# Reshaping an antibody Fv against an archaeal DUF2098 family protein

Target, a DUF2098 family protein or one domain of it: MKVGDYAKYKNTGTIGKILDIKVEDDVTWALLDTYNLYYDITALEEAEPGEYRVVADKEKGLEEQLEELEKMKQTLEEVEKAISRITPSGT

Starting antibody Fv: VH: EVQLVESGGGLVQPGGSLRLSCAASGFTISDYEIHWVRQAPGKGLEWVAYINPSDGSTSYADSVKGRFTISADTSKNTAYLQMNSLRAEDTAVYYCARILLKKSNLAFFDYWGQGTLVTVSS VL: DIQMTQSPSSLSASVGDRVTITCRASQSIITFFAWYQQKPGKAPKLLIYSASNLLSGVPSRFSGSRSGTDFTLTISSLQPEDFATYYCQQDRSSPLTFGQGTKVEIK

The predicted pose of the binder on its target:
């Protein structure tokens, strides 16, 4: 996977375009545009551009939106912990 | 019906201590994060601390870290805020609040208590 | 820490007016964002969560929107009961922070 590819998060089916890839603490992270979140690349699978367009246009139910937001917040907290272990001056 | 009732506020001298209680009814507190939010007279809202009573995890605002301790007794369905080394700037109405969604990490507060006034003055 | 900057600090409007209140986050918070209403002597009430979702029981004249780090609360037709102070709040990262508040007065 590389920047510009489309990827799907296996856990939720979220589809996004990869905006960035970085390696921290021996984990490869890919930034997806959909929620502006980094995902562990091992949790991603390749997606078609058509799949991205369909999901981006899809209206989601409220419960689904909140579950995705909860998962996003958990992922952000995990990434912030990982970054703190590598960048101690980032207190 | 969901209710939160704060108690334990009052007048205290600087350096003193108070313990606030947040008694919950209509829900089980181990299912929700419980937060304390305070409001100084005529001022805005300031987040103070939270507890997740299911695992005991906590977080504190820098302004109270080391002086305040949040805890919960799930058998009494009550959260507590122990306030030590009180200062004049701690004078506020203290609210406890529950998050909107059961077993969530999203801190949107749909239920609040009526508040308890803490006055720190010589 | 993420700073939430509300504007205006206060406003006066007539019944029936369209009112907008803005809140800007100092960095990206996605939709980890809520609006609250507070009347004198009362606890805050949640109006809108996740930037745009209206809490059940809140009148449909209230709406929220997001553009990047800018969040807007709109009251489409101001009513006498909407006299209150409004606060925004972020939940993206600890510590949770609120805006300074916007007081809405009815002319």
């Amino acid at each position: 996977m590389k920047v510009g590819d489309y990827a799907k998060y296996k856990n939720t089916g979220t589809i996004g375009k990869i905006l960035d890839i970085k390696v921290e603490d021996d984990v490869t992270w890919a930034l997806l545009d959909t929620y502006n979140l980094y995902y562990d690349i091992t949790a991603l699978e390749e997606a078609e551009p058509g799949e991205y367009r369909v999901v981006a246009d899809k209206e989601k139910g409220l419960e689904e939106q909140l579950e995705e937001l909860e998962k996003m917040k958990q992922t952000l907290e995990e990434v912030e912990k990982a970054i703190s272990r590598i960048t101690p001056s980032g207190t | 019906e969901v209710q939160l009732v704060e108690s334990g506020g009052g007048l205290v001298q600087p350096g003193g201590s108070l313990r606030l209680s947040c008694a919950a009814s209509g829900f089980t507190i181990s299912d929700y994060e419980i937060h304390w939010v305070r409001q100084a007279p005529g001022k805005g809202l300031e987040w103070v601390a939270y507890i997740n009573p299911s695992d005991g995890s906590t977080s504190y605002a820098d302004s109270v870290k080391g002086r305040f301790t949040i805890s919960a007794d799930t058998s009494k369905n009550t959260a507590y805020l122990q306030m030590n080394s009180l200062r004049a700037e701690d004078t506020a109405v203290y609210y406890c609040a529950r998050i909107l969604l059961k077993k969530s990490n999203l801190a949107f507060f749909d239920y609040w208590g009526q508040g308890t006034l803490v006055t720190v003055s010589s | 820490d993420i700073q939430m900057t509300q504007s205006p600090s206060s406003l006066s409007a007539s019944v029936g007016d369209r009112v907008t209140i803005t809140c800007r986050a100092s960095q990206s918070i996605i939709t980890f964002f809520a609006w609250y209403q507070q009347k004198p002597g009362k606890a805050p009430k949640l109006l809108i969560y996740s930037a745009s979702n209206l809490l059940s029981g809140v009148p449909s004249r209230f709406s929220g929107s997001r553009s990047g780090t800018d969040f807007t609360l709109t009251i489409s037709s101001l009513q006498p009961e909407d006299f209150a102070t409004y606060y925004c709040q972020q939940d993206r990262s600890s510590p949770l922070t609120f805006g300074q508040g916007t007081k809405v007065e009815i002319k």

The site centres on a target helix that presents the leucines L62, L66, L69 and L76 among the charged E63, E70, K73, E77 and E80, with strands and loops alongside. Binder residues carry H: for heavy chain or L: for light chain, and target residues have no prefix. Numbering is sequential along each chain.

All structures and outcomes here are computed predictions, untested by experiment. Each mutant is built from, and compared with, the best design so far, called the incumbent.

## 1. H:N105Q

Problem: In CDR-H3, H:N105 lies against E70 and K73 and hydrogen-bonds to both. What does lengthening it with H:N105Q do?

Solution: The swap is predicted to be deleterious, so the starting design stays. The mutant cannot be placed reliably on the target, leaving its contacts unknown. Glutamine may be too long to fit so near the helix.

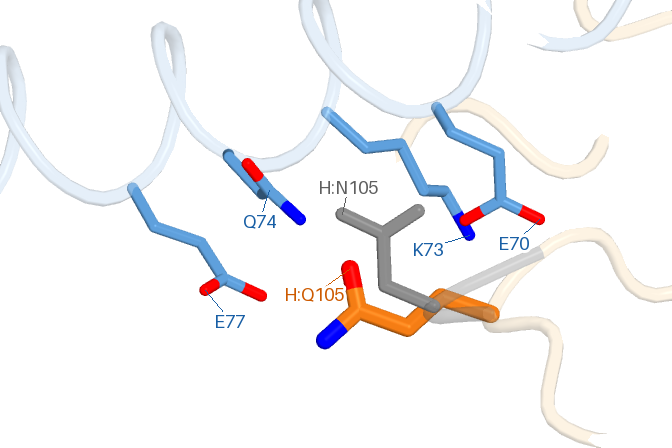
H:N105Q is shown near E70 and K73, with the old side chain gray, the new one orange and target residues blue. These views use one predicted model apiece and draw its polar contacts as dashes; the text goes by what most predictions agree on, which may be fewer bonds.

## 2. H:I99T, H:L101G, H:N105S and L:T31F

Problem: H:I99 has no stable contact, H:L101 rests on L66, H:N105 engages E70 and K73, and L:T31 grazes L69. How do H:I99T, H:L101G, H:N105S and L:T31F fare together?

Solution: The set is predicted to be beneficial and becomes the incumbent. L:F31 meets W29 and Y38, H:S105 hydrogen-bonds to E70, H:G101 skims E63 and L66, and H:T99 remains out of contact. The pose shifts, bringing H:L100 onto L62 and L66 and H:L106 onto L66, while light-chain contacts with M72 and one with L62 disappear. Aromatic packing and a slimmer CDR-H3 may both help, but no single swap can be credited.

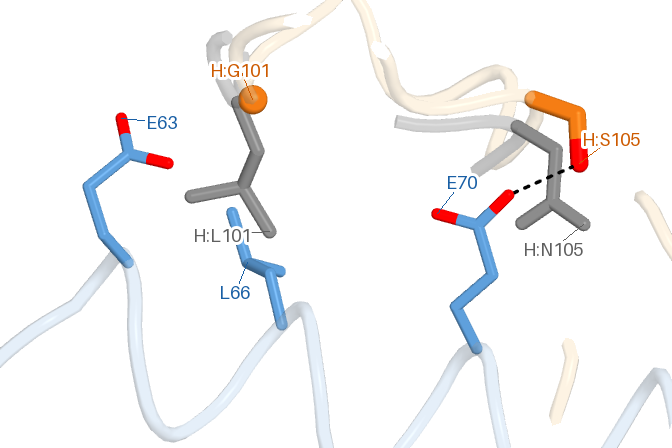
H:N105S and H:L101G appear by E63, L66 and E70, with the old binder laid onto the new pose.

## 3. H:L100N

Problem: H:L100 now sits against L62 and L66. What follows from the similarly sized but polar H:L100N?

Solution: This mutant is predicted to be strongly deleterious and is dropped. No dependable pose emerges, but an amide between two leucines would probably lack hydrogen-bond partners.

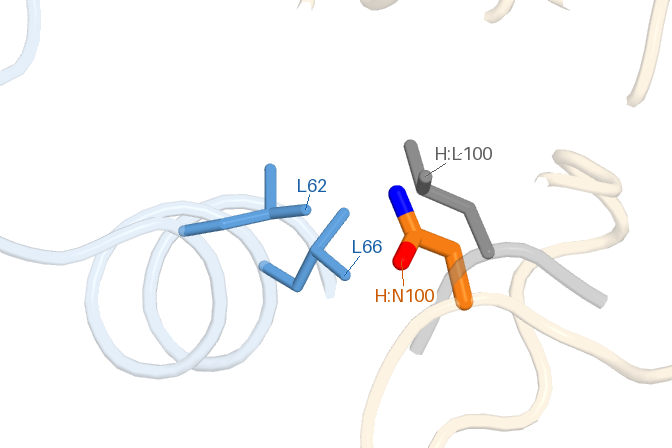
H:L100N is shown with L62 and L66.

## 4. L:S52N

Problem: L:S52 in CDR-L2 makes no lasting target contact. Does L:S52N matter?

Solution: It is predicted to be beneficial and is carried forward. The asparagine just reaches the strand residues L31, N36 and Y38. Its extra length may improve the fit, though such faint contacts hardly explain the gain.

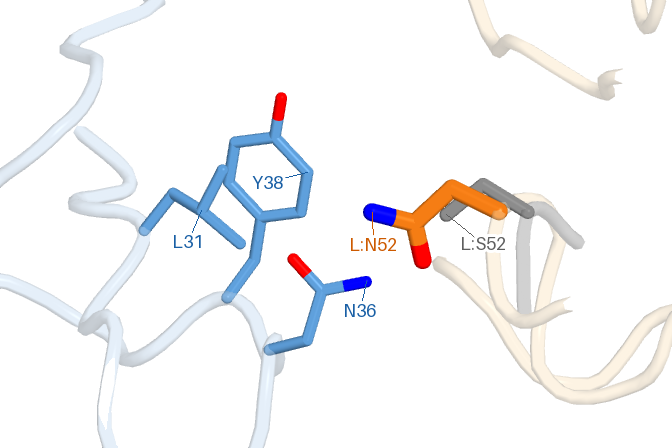
L:S52N appears beside L31, N36 and Y38.

## 5. L:N52S and L:D91K

Problem: L:N52 brushes the strands, while L:D91 in CDR-L3 holds K73 by a salt bridge and a backbone hydrogen bond. What do L:N52S and L:D91K bring?

Solution: The pair is predicted to be strongly deleterious, and the incumbent stands. L:K91 keeps the backbone bond but puts a positive charge beside K73. L:S52 loses touch with the strands, and L:N53 loses hydrogen bonds to N36 and Q65. Repulsion probably adds to the cost of undoing the previous gain.

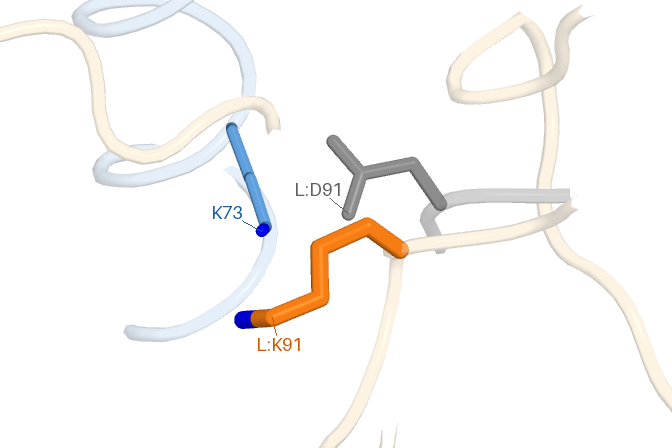
L:D91K is shown next to K73.

## 6. L:F31H

Problem: L:F31 in CDR-L1 leans on W29 and Y38. How does the smaller, more polar ring of L:F31H compare?

Solution: Histidine is predicted to be deleterious, so phenylalanine stays. L:H31 still contacts Y38 and hydrogen-bonds to its backbone, but lets go of W29. Although H:F108 gains packing with L69 and L:F32 with M72, covering both aromatic residues seems to be worth more.

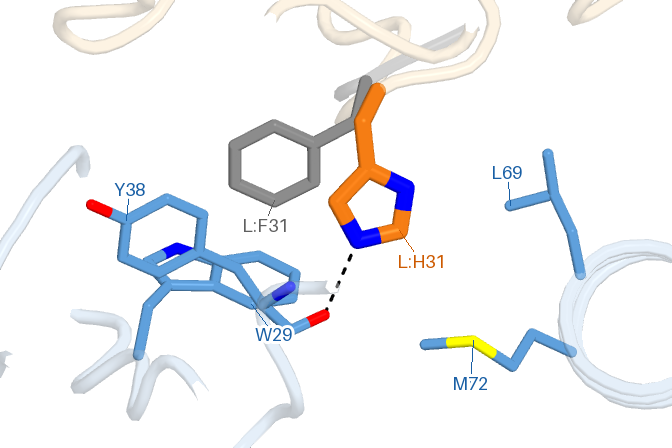
L:F31H appears among W29, Y38, L69 and M72.

## 7. H:K102H, H:S104R, H:F108M and L:F32V

Problem: The H:K102 backbone bonds to E63, H:S104 hydrogen-bonds to E70, H:F108 grazes L69, and L:F32 covers L69, K73 and L76. What happens with H:K102H, H:S104R, H:F108M and L:F32V?

Solution: Together they are predicted to be strongly deleterious, and none is kept. Both hydrogen bonds fade to light touches, H:M108 still grazes L69, and L:V32 retains only K73. New contacts elsewhere, including a salt bridge from L:R66 to E24, do not compensate. Uncovering two leucines and losing the bonds are both plausible causes.

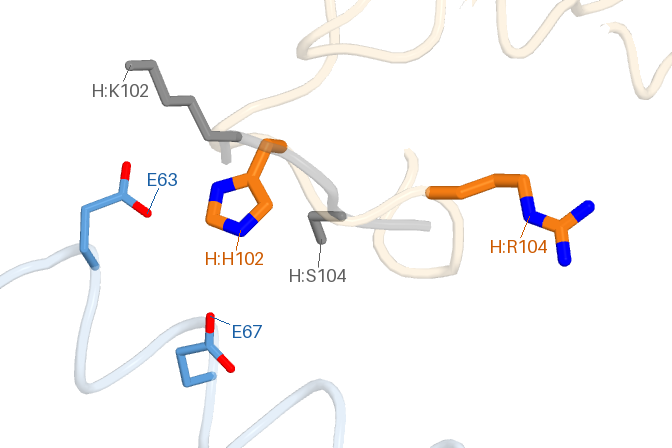
H:S104R and H:K102H are shown near E63 and E67, with the old binder laid onto the new pose.

## 8. L:R92W

Problem: L:R92 in CDR-L3 forms a salt bridge with E80. What comes of trading charge for a broad ring in L:R92W?

Solution: The trade is predicted to be beneficial, giving a new incumbent. Tryptophan lies across K73, L76 and E77 and makes a backbone hydrogen bond to K73. Covering the leucine and the hydrocarbon stems of its charged neighbours likely outweighs the salt bridge.

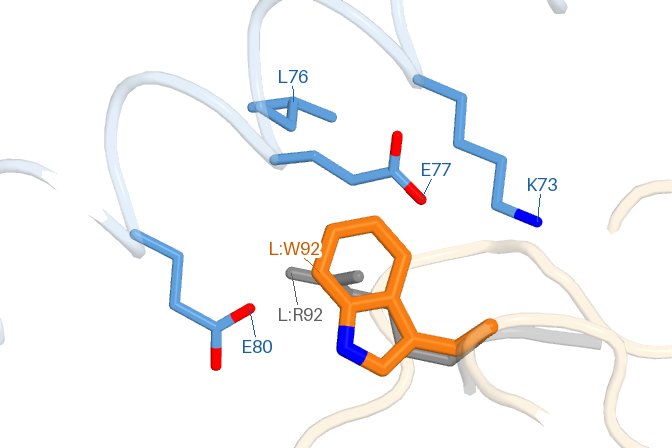
L:R92W appears with K73, L76, E77 and E80.

## 9. H:K102H

Problem: H:K102 bonds to E63 through its backbone. What does H:K102H do alone?

Solution: The swap is predicted to be neutral, and lysine remains. Histidine makes the same bond, which needs no particular side chain. This suggests that H:K102H was not by itself responsible for the loss in mutant 7.

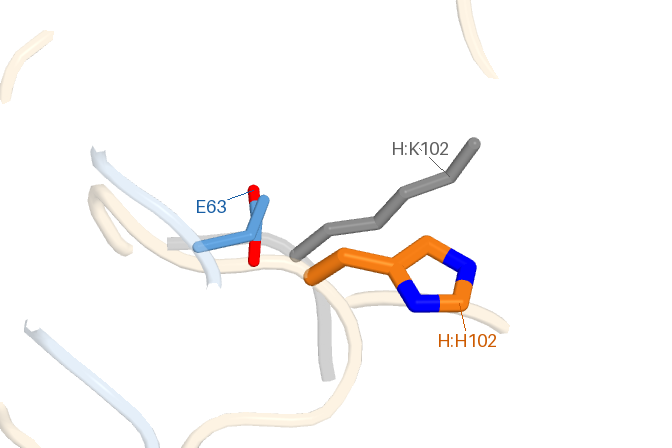
H:K102H is shown beside E63.

## 10. H:L100K

Problem: H:L100 contacts L62 and L66. How is the long, charged side chain of H:L100K received?

Solution: It is predicted to be deleterious and is not adopted. Lysine still reaches both leucines, but H:L106 comes off L66 and the framework residue L:Y49 comes off L62. Its carbon stem may partly mimic leucine while its charge unsettles the nonpolar patch.

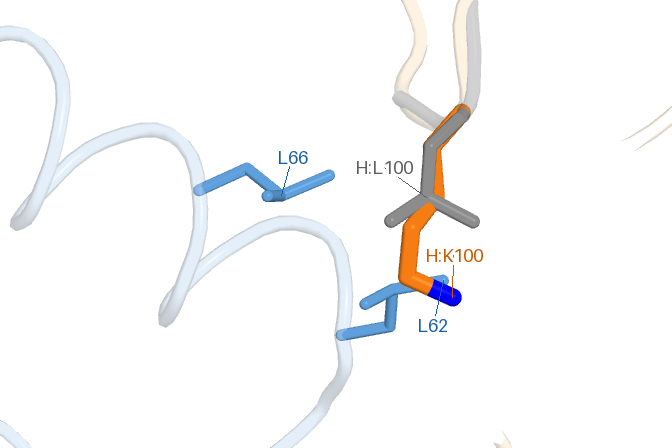
H:L100K appears against L62 and L66.

## 11. H:S104K, L:F31I, L:N53S and L:W92D

Problem: H:S104 now only brushes E70, L:F31 meets W29 and Y38, L:N53 hydrogen-bonds to N36 and Q65, and L:W92 spans K73, L76 and E77. Where do H:S104K, L:F31I, L:N53S and L:W92D lead?

Solution: The combination is predicted to be strongly deleterious, leaving the incumbent in place. Its pose is too uncertain to read contacts from. Removing two aromatic rings and shortening a hydrogen-bonding side chain could each contribute.

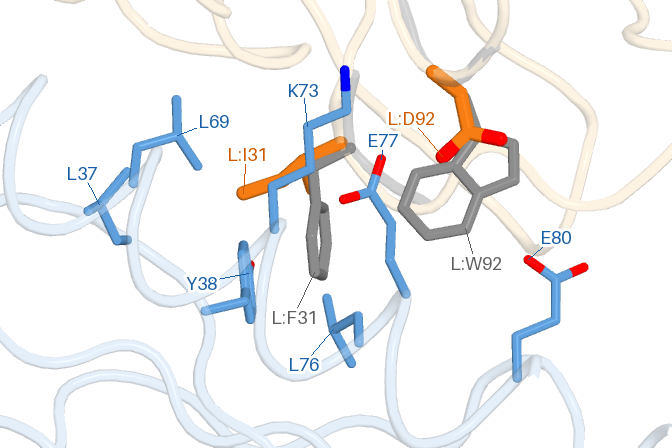
L:F31I and L:W92D are shown near Y38, K73, L76 and E77, with the mutant laid onto the incumbent's pose.

## 12. H:L100M and H:F108M

Problem: H:L100 presses on L62 and L66, whereas H:F108 scarcely reaches L69. What is the effect of H:L100M with H:F108M?

Solution: This pair is predicted to be neutral and is not carried forward. H:M100 holds both leucines and H:M108 skims L66 and L69, while L:Y49 loses L66. Methionine appears to preserve enough nonpolar surface.

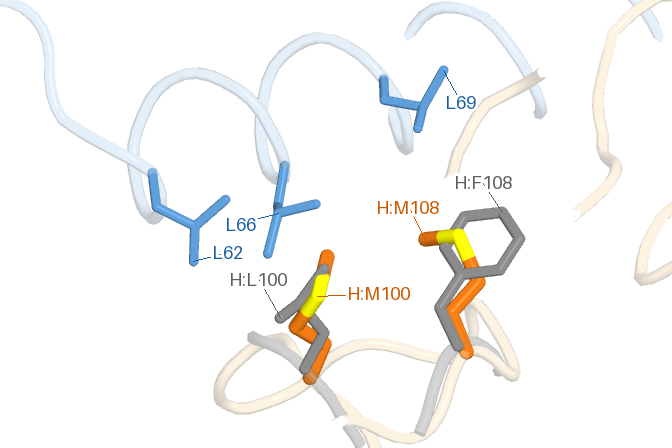
H:L100M and H:F108M appear with L62, L66 and L69.

## 13. H:G101L, H:K103T, H:L106G and L:I30A

Problem: H:G101 lightly touches E63 and L66, and H:K103 grazes E70. H:L106 sits on L66, L69 and E70, and L:I30 on W29 and L76. How do H:G101L, H:K103T, H:L106G and L:I30A turn out?

Solution: The mutant is predicted to be strongly deleterious and is set aside. H:L101 gains packing with L66, but H:T103 and H:G106 make no stable contact, and L:A30 only brushes L76. H:L100 loses L62, and the loop's backbone bonds to E63 and E70 vanish. Stripping two nonpolar anchors probably hurts, and bulk at H:101 may displace the loop.

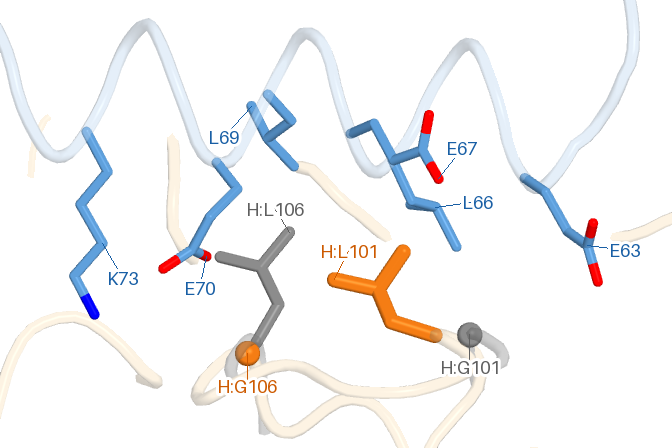
H:L106G and H:G101L are shown along E63, L66, L69 and E70.

## 14. H:L100I

Problem: With H:L100 against L62 and L66, does moving its branch point through H:L100I change anything?

Solution: Isoleucine is predicted to be neutral, so leucine is retained. Both contacts persist, suggesting that nonpolar character counts for more here than exact shape.

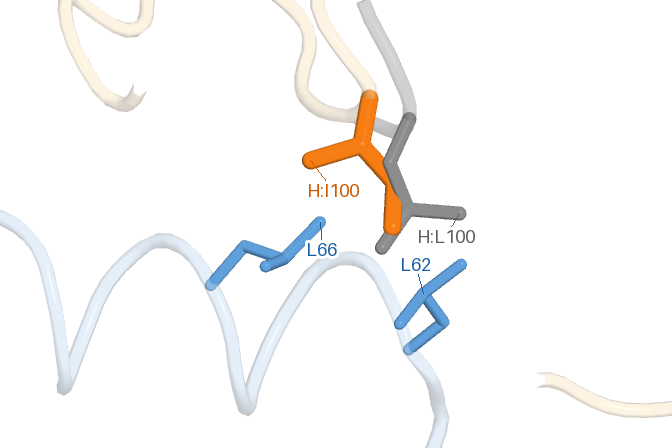
H:L100I appears next to L62 and L66.

## 15. L:I29V and L:I30Y

Problem: In CDR-L1, L:I29 has no persistent contact, and L:I30 touches W29 and L76. What results from L:I29V with L:I30Y?

Solution: The two are predicted to be beneficial, and both join the incumbent. L:Y30 keeps W29 and L76, adds D25 and E80, and hydrogen-bonds to E80, which L:W92 now also contacts. L:V29 stays off the target. Tyrosine's ring and hydroxyl seem suited to this mixed surface, although the swaps are not tested separately.

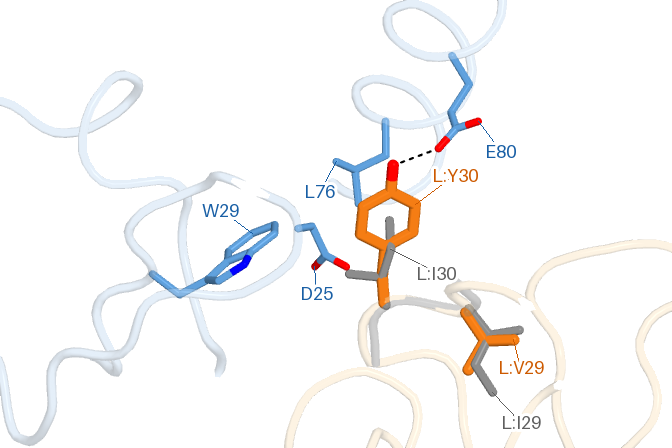
L:I30Y and L:I29V are shown with D25, W29, L76 and E80.

## 16. H:G101F

Problem: H:G101 makes only glancing contact with E63 and L66. What does adding a ring through H:G101F do?

Solution: The ring is predicted to be deleterious, and glycine stays. H:F101 contacts L62, L66 and L69, H:S104 reaches L66, and L:N52 bonds to N36. However, H:L100 loses L66, and the backbone bonds from H:K102 to E63 and H:S105 to E70 break. The bulk probably keeps CDR-H3 from settling against the helix.

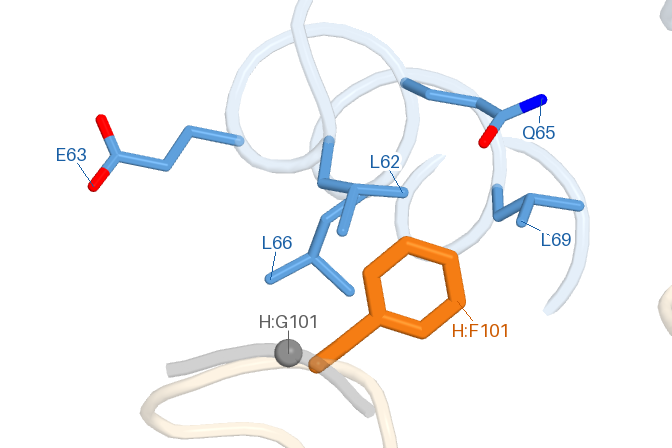
H:G101F appears among L62, E63, Q65, L66 and L69.

## The final design

The best design overall is mutant 15: VH: EVQLVESGGGLVQPGGSLRLSCAASGFTISDYEIHWVRQAPGKGLEWVAYINPSDGSTSYADSVKGRFTISADTSKNTAYLQMNSLRAEDTAVYYCARTLGKKSSLAFFDYWGQGTLVTVSS VL: DIQMTQSPSSLSASVGDRVTITCRASQSVYFFFAWYQQKPGKAPKLLIYSANNLLSGVPSRFSGSRSGTDFTLTISSLQPEDFATYYCQQDWSSPLTFGQGTKVEIK

It carries H:I99T, H:L101G, H:N105S, L:I29V, L:I30Y, L:T31F, L:S52N and L:R92W. Together these are predicted to be strongly beneficial relative to the start, and the interface is modelled with confidence.

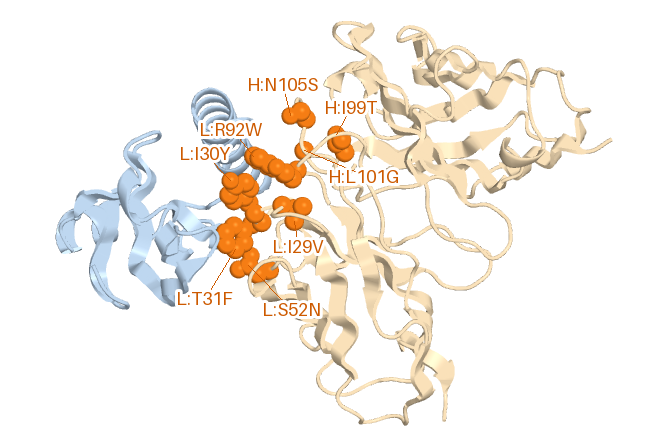
The whole final complex is shown with the target pale blue, the binder pale orange and side chains that differ from the start as orange spheres.

## What this target wants

Along the helix, the predictions favor nonpolar cover for the leucines: leucine, isoleucine or methionine at H:100, supported by H:L106, L:F32 and L:Y49. They also favor a compact CDR-H3, with H:G101 and H:S105, whose backbone can bond to E63 and E70.

On the light chain, the preferred designs have large aromatic residues: L:F31 against W29 and Y38, L:Y30 between W29 and E80, and L:W92 across K73, L76 and E77. They keep the acidic L:D91 opposite K73 and asparagines at L:52 and L:53 near N36.

The predictions argue against polar or charged residues at H:100, bulk at H:101, glutamine at H:105 and histidine at L:31. A positive charge at L:91 and smaller side chains at H:106 or L:32 also look unfavorable, though that evidence comes only from combined swaps. Extra contacts seem to help most when the existing leucine packing and backbone hydrogen bonds survive.